# Side-chain replacements in a minibinder against a PemK/MazF toxin

The target is a type II toxin-antitoxin system PemK/MazF family toxin from Planctomycetia: MKLQRGDVVFLRFPFSDGTGSKVRPAVVVQSDRDNQRLESTIVVSITGNTRLVGKEPGHILVDVNTPEGKAAGLRFTSAVNTHGLFTLHTKLIEEHVGQLSPRLMAAVDATSKSGFVSEKTGK

The starting design is a 67-residue minibinder: MSYTELFVRIVKKEAEKIGALFYEEDGKFYLRGPDTKEGVSTPQKVLDEDEAREFAEIFILLYKKLR

Predicted structure:
């Protein structure tokens, strides 16, 4: 699967006895160039816990009652949690469900760049 | 105890249960199995207990899917 920066994806984890699965949404933040050449990508988590929106700049609201939130493909209003950063093999991504708008990605970028400063300083 | 420390404690406990090697290097956290596959997590900030548990759960589950 070819991933693009801003893609909203589902990470599906089956329950141990096959009675269903747990789904964890995330957004791809790795550049399109790196997504094309690497077997791994970088995502930030999406949480249904919106209590910190407006209190922590790293929590960015995705309101599913708006056209922008509907385009993200989420089932209920959530927050992008830019502090929850994971590098994962792209084969673990089973579903692409939507895309964050350019406006939401700009907000993620502003917060993610702040959170990535130590990583980007050559460490 | 900080919530980052809670995240670490949960992952370490789960890693021991499943036989994964958990370690930190250059501000990144790794889970590695005996067959050289590894997962990487770099939580920048962990704000409460619910986040610590959620991030730990995601990290362990990502590693388990790699096996």
């Amino acid at each position: 699967m070819k991933l693009q920066r801003g893609d909203v994806v589902f990470l599906r984890f089956p329950f141990s006895d096959g009675t269903g699965s747990k789904v964890r949404p995330a957004v791809v933040v790795q550049s399109d160039r790196d997504n094309q050449r690497l077997e791994s990508t970088i995502v930030v988590s999406i949480t249904g816990n919106t209590r910190l929106v407006g209190k922590e700049p790293g929590h960015i609201l995705v309101d599913v009652n708006t056209p922008e939130g509907k385009a993200a493909g989420l089932r209920f209003t959530s927050a992008v949690n830019t502090h929850g950063l994971f590098t994962l093999h792209t084969k673990l991504i089973e579903e692409h469900v939507g895309q964050l708008s350019p406006r939401l990605m700009a907000a993620v970028d502003a917060t993610s760049k702040s959170g990535f400063v130590s990583e980007k300083t050559g460490k | 105890m900080s919530y980052t420390e809670l995240f670490v404690r949960i992952v370490k406990k789960e890693a021991e249960k499943i036989g994964a090697l958990f370690y930190e290097e250059d501000g990144k956290f790794y889970l590695r199995g005996p067959d050289t596959k590894e997962g990487v997590s770099t939580p920048q900030k962990v704000l409460d207990e619910d986040e610590a548990r959620e991030f730990a759960e995601i990290f362990i589950l990502l590693y388990k899917k790699l096996r």

The binder lays its third strand alongside target Leu85 to Thr87, and the loop that follows passes target His83. Its second helix covers target Phe13, Phe86 and Leu92, with polar contacts nearby to target Lys22, Arg24, His59 and Asn81. All structures and binding changes here come from computation, and none has been checked by experiment.

1. E51R/E57R/L61E is predicted to bind worse than the starting design, which stays. In the binder's second helix, Glu51 hydrogen-bonds to target His59 and Asn81, Glu57 forms salt bridges with target Lys22 and Arg24, and Leu61 rests on target Phe13. The mutant has no reliable placement, plausibly because Arg57 would face like charges and Glu61 an aromatic ring.

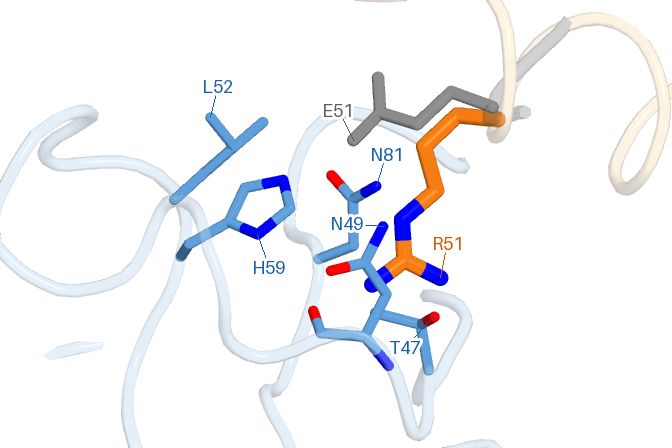
E51R overlaid on the earlier pose near target Thr47, His59 and Asn81, with the old side chain gray, the new one orange and target residues blue. Only one of the repeated predictions is pictured each time, with dashes for its possible hydrogen bonds; the text follows the consensus of the predictions, so the two can differ.

2. F55N/F59L improves predicted binding and becomes the best design so far. In the second helix, Phe55 touches target Asn81, His83, Gly84 and Phe86, whereas Asn55 keeps only Phe86. Position 59 just grazes that ring either way. The strand pairing also shifts: binder Ser41 takes over Val40's backbone bond to target Thr87, and binder Thr42 loses its bond to target Leu85. Smaller side chains may let the binder settle differently.

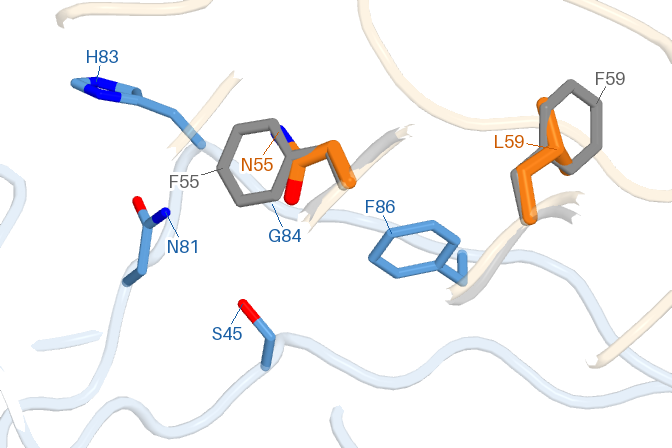
F55N/F59L beside target Asn81, His83, Gly84 and Phe86.

3. With L61M, predicted binding is essentially unchanged, so leucine stays. Methionine preserves the helix's contact with target Phe13 and also reaches target Lys22. A flexible hydrophobic side chain seems acceptable here, but the extra reach brings no clear benefit.

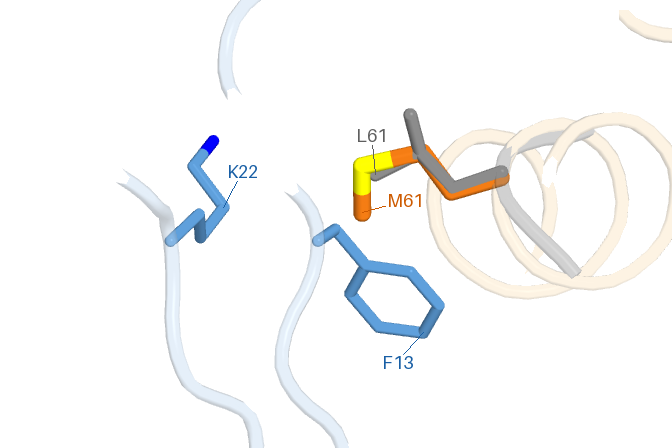
L61M with target Phe13 and Lys22.

4. K37G/L62F scores far below the best design so far and is dropped. Binder Lys37, in a loop, makes a backbone hydrogen bond to target Gly122, while Leu62 nestles against target Phe13, Phe86 and Leu88. The mutant cannot be positioned with confidence. Phenylalanine may crowd that hydrophobic patch, or glycine may loosen the loop.

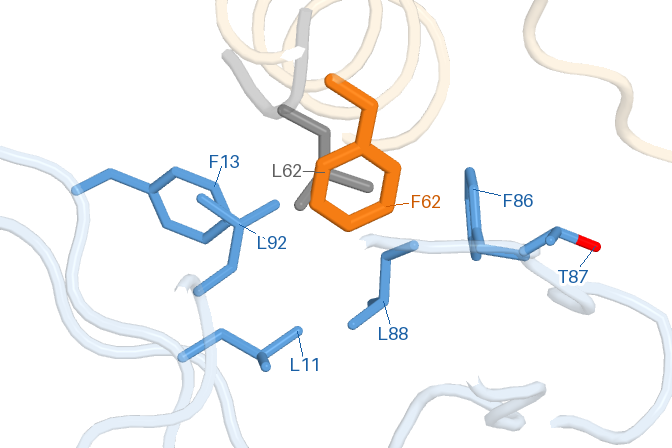
L62F among target Phe13, Phe86, Leu88 and Leu92.

5. L61I is predicted to diminish binding sharply and is not kept. Leucine's contact with target Phe13 gives way to an uncertain pose. Since methionine is tolerated, shape is the likely issue: isoleucine branches right beside the backbone, which suits a helix less well and may hinder its fit against the ring.

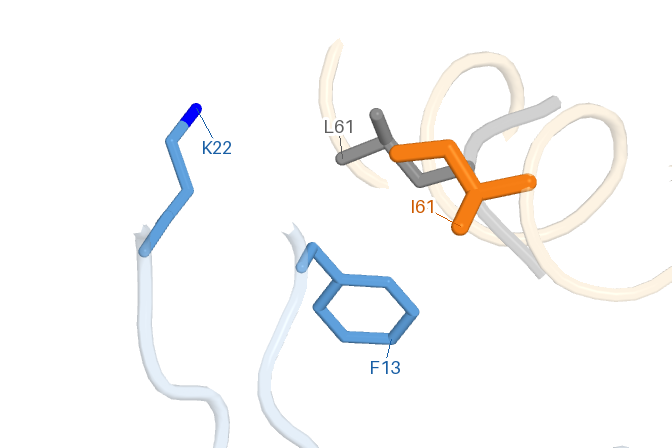
L61I near target Phe13 and Lys22.

6. K45R/L61W/L66M is a much poorer predicted binder and is set aside. Beforehand, the binder's loop residue Lys45 lies against target His83, Leu61 meets target Phe13, and Leu66 brushes target Leu92 and its neighbors. No dependable pose emerges afterward. Tryptophan may be too bulky at 61, though the other replacements could contribute.

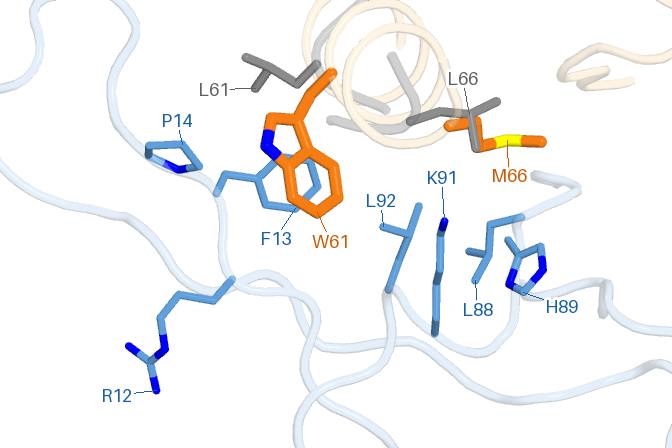
L61W/L66M near target Phe13, Pro14, Lys91 and Leu92.

7. S2D/P43Q/K45D is predicted to boost binding, and all three replacements carry forward. In the third strand, Pro43 only leans on target Leu85, but Gln43 forms a backbone hydrogen bond with it. Proline has no backbone NH, so replacing it plausibly allows better strand pairing. Asp45 adds a backbone bond to target His83, while position 2 stays off the interface.

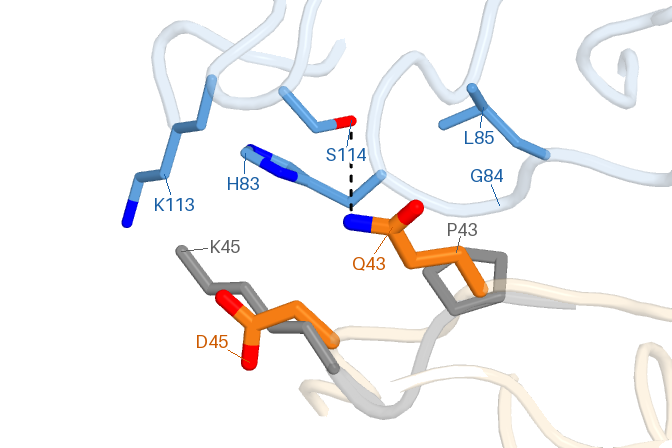
P43Q/K45D alongside target His83, Gly84 and Leu85.

8. Predicted binding is greatly reduced by S41K/Q44D/L66E, which is discarded. Binder Ser41 pairs with the backbone of target Thr87, Gln44 skims the target from His83 to Phe86, and Leu66 sits on target Leu92. The mutant's placement is unreliable. Lysine might disturb the paired strand, and glutamate is an unlikely partner for a leucine.

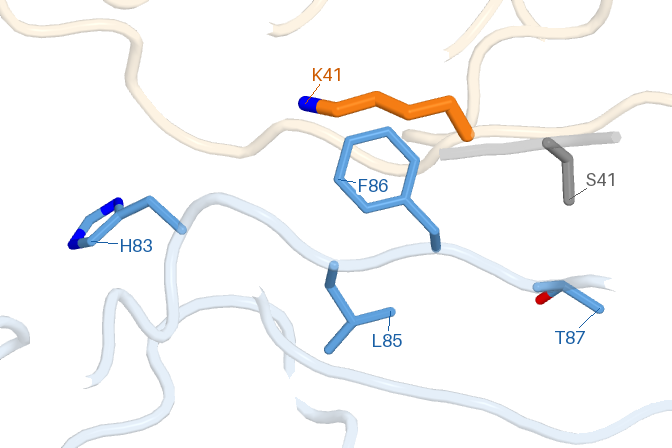
S41K near target Leu85, Phe86 and Thr87.

9. L47W is predicted to bind better and becomes the best design so far. In the loop before the second helix, Leu47 touches target Glu56. Tryptophan keeps that contact, lies against target His83 and hydrogen-bonds to it. This lone replacement suggests that a broad ring with a hydrogen-bond donor suits this partly polar surface.

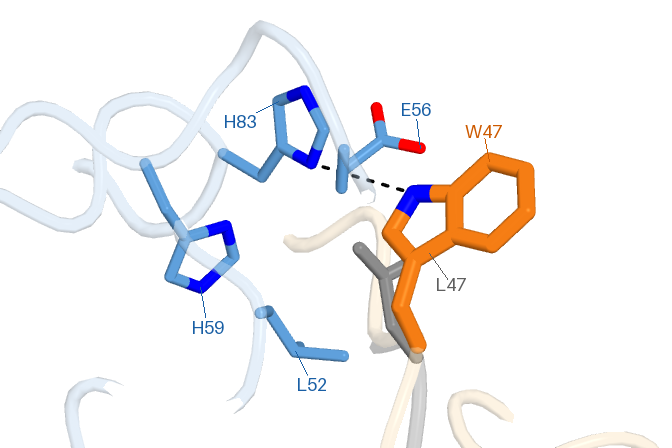
L47W with target Leu52, Glu56, His59 and His83.

10. I58F/L62A reduces predicted binding, so both original helix residues stay. Phe58 retains isoleucine's contacts with target Arg24 and Phe86 and adds target Leu11. Ala62, however, gives up leucine's packing against target Phe13, Phe86 and Leu88, leaving only glancing contacts. Added bulk at 58 apparently does not make up for the gap one turn away.

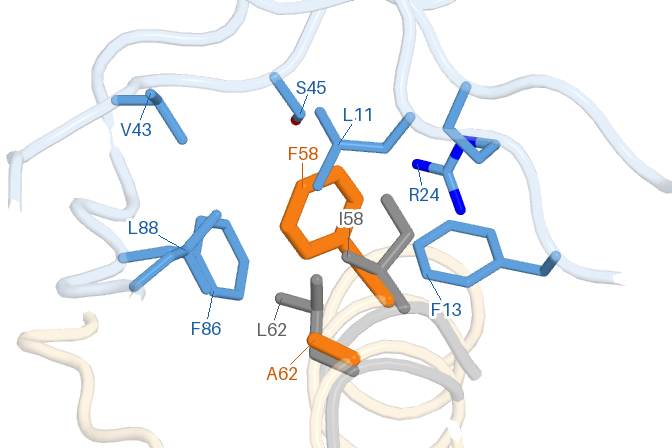
I58F/L62A among target Leu11, Phe13, Arg24, Phe86 and Leu88.

11. E38R/E51Y/E54N is predicted to bind far worse and is not adopted. The binder's loop residue Glu38 forms a salt bridge with target Lys91, while Glu51 and Glu54 hydrogen-bond to target Asn81 and Thr47, respectively. The mutant finds no trustworthy pose. Removing these acids, and putting a positive charge near the lysine, probably spoils the polar match.

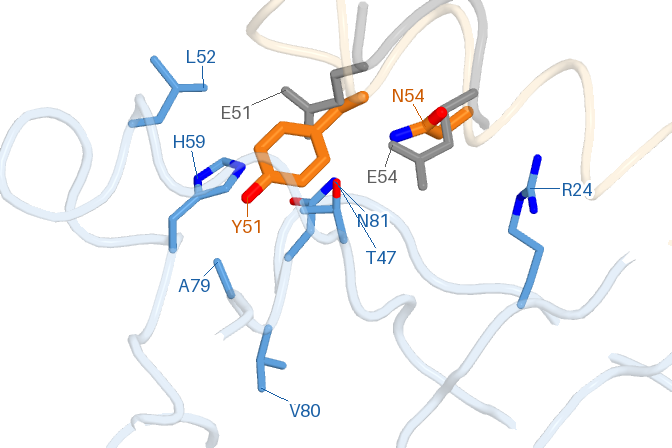
E51Y/E54N overlaid on the earlier pose near target Arg24, Thr47, His59 and Asn81.

12. Q43N/D50N/L62A scores far below the best design so far, which stands. Asn43 keeps the backbone bond to target Leu85. At the start of the second helix, Asn50 loses aspartate's salt bridge to target Arg51 and only brushes target Asn49. Ala62 holds on to target Phe13 but loses Phe86 and Leu88. Both the missing charge and the thinner packing could matter.

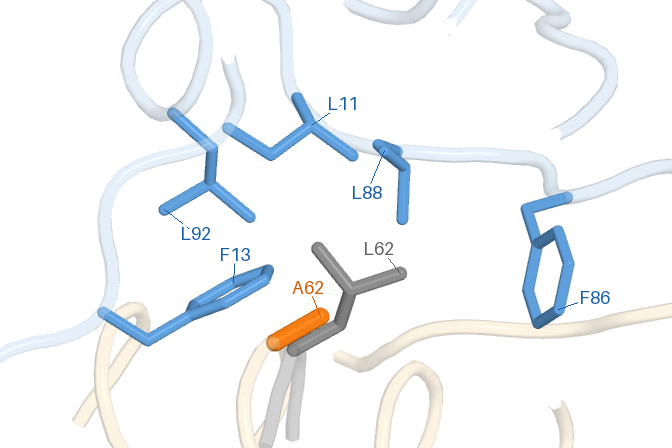
L62A with target Phe13, Phe86, Leu88 and Leu92.

13. R53K leaves predicted binding about the same and is not taken up. Neither side chain at this second-helix position makes lasting contact with the target, and the positive charge is conserved.

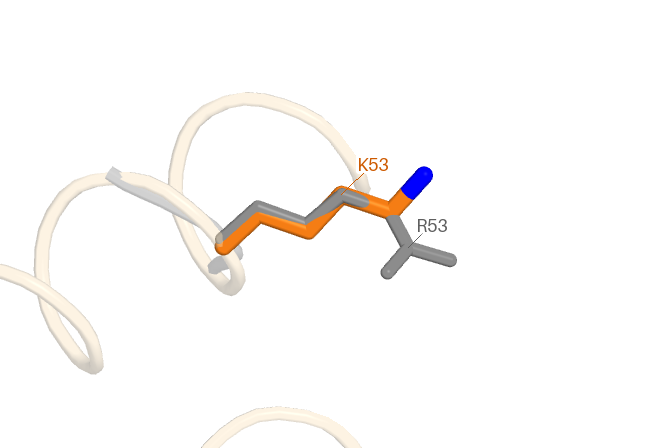
R53K, with no target residue close enough to be drawn.

14. E14W/R53K/K64E is a better predicted binder, and the whole set is kept. None of these helix positions consistently touches the target, before or after. Elsewhere, binder Gln43, Asp48 and Glu51 gain contacts with target Phe116, Leu52 and His59, respectively, while binder Trp47 loses its hydrogen bond to target His83. The contacts offer no clear explanation, although R53K's neutrality on its own points toward the other replacements.

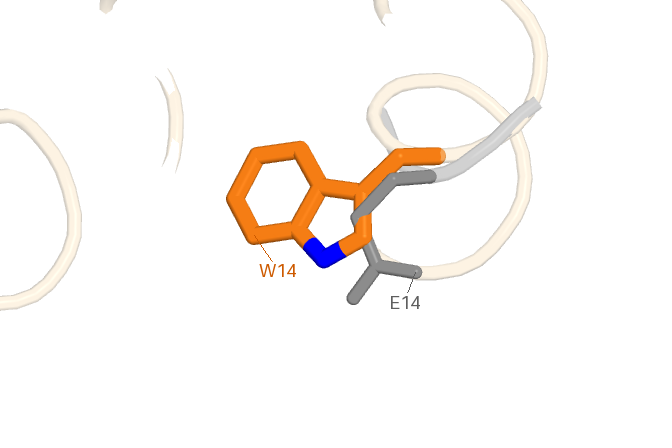
E14W, with no target residue near enough to show.

15. Predicted binding improves with K13E/G33I/Q44K, making it the best design so far. Position 13 in the first helix and position 33 in a loop remain off the interface, and Lys44 gives up glutamine's faint contacts around target Leu85. Binder Trp47 and Asn55 now hydrogen-bond to the backbone of target His83, while binder Asp45 trades its backbone bond to that residue for packing. Any benefit therefore looks indirect.

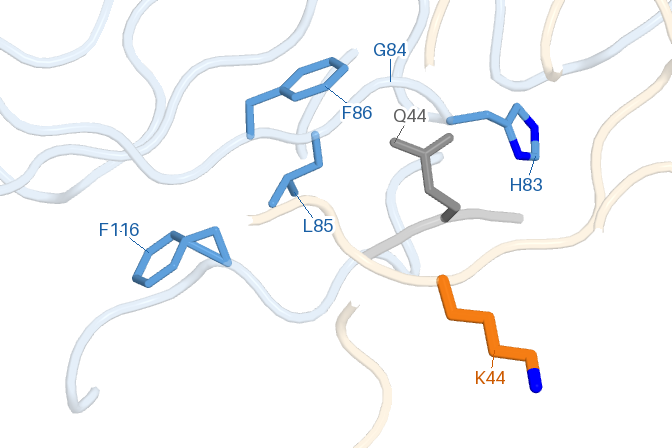
Q44K near target His83, Leu85, Phe86 and Phe116.

16. D45N makes no appreciable difference to predicted binding, so aspartate remains. Both side chains rest against target His83 from the binder's loop, suggesting that this contact does not need a negative charge.

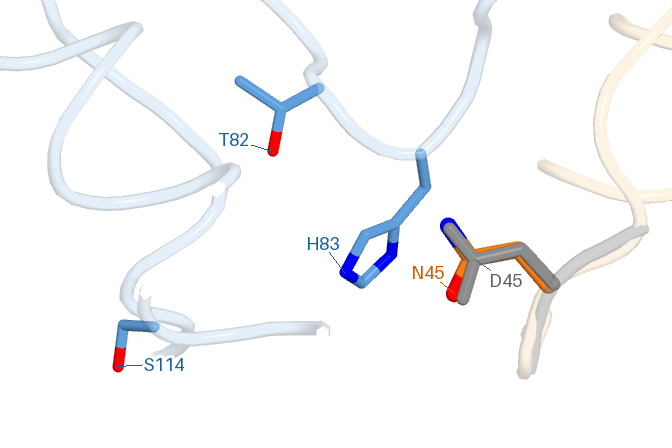
D45N with target Thr82, His83 and Ser114.

17. E38K/E51D/L66I is predicted to bind much worse and is rejected. Lys38 loses glutamate's slight contact with target Lys91. The shorter Asp51 hydrogen-bonds to target Asn81 instead of His59, and Ile66 still meets target Leu92. Binder Ile58 also slips off target Arg24. The shorter acid may shift the helix, but these modest changes do not fully explain so large a drop.

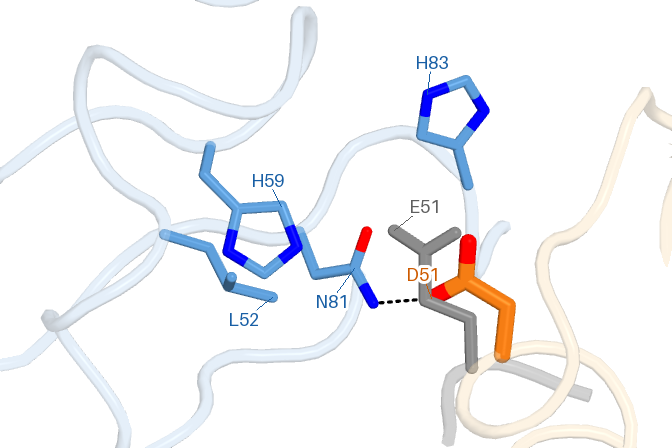
E51D near target Leu52, His59, Asn81 and His83.

The best design overall is mutant 15, which has a confidently modelled interface and is predicted to bind far better than the start: MDYTELFVRIVKEWAEKIGALFYEEDGKFYLRIPDTKEGVSTQKDVWDEDEAKENAEILILLYEKLR

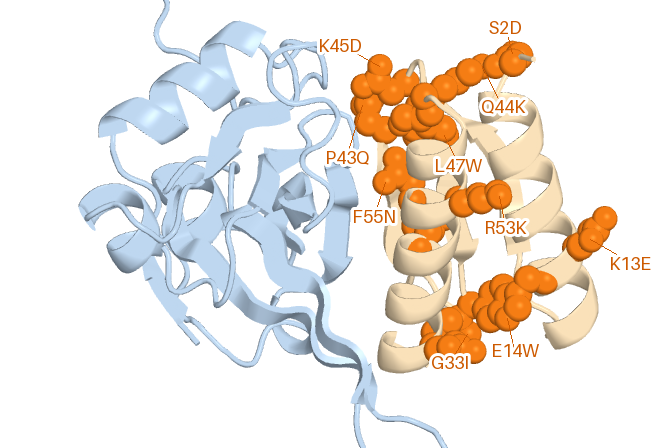
The final complex, with the target pale blue, the binder pale orange and side chains that differ from the start as orange spheres.

The predictions favor a binder that pairs a strand with the target through binder positions 41 and 43, bonding to the backbone of target Thr87 and Leu85, with a non-proline residue at 43. Around target His83, they favor tryptophan at binder position 47 and accept either aspartate or asparagine at 45. Binder Asn55 also reaches that histidine's backbone, though it was never tested alone.

Along the second helix, the favored design sets binder Ile58, Leu59, Leu61, Leu62 and Leu66 against the hydrophobic surface of target Phe13, Phe86 and Leu92. Position 61 takes leucine or methionine. Charged residues frame this patch: binder Asp48 and Asp50 meet target Arg51, binder Glu51 meets target His59, binder Glu57 meets target Lys22 and Arg24, and binder Lys65 meets target Glu94.

The clearest thing to avoid is isoleucine at binder position 61. The predictions also disfavor mutants that shrink or enlarge Leu62, replace Leu66, put tryptophan or glutamate at 61, or alter the acids at 38, 50, 51, 54 and 57. Those replacements always come with others, so their individual costs remain uncertain.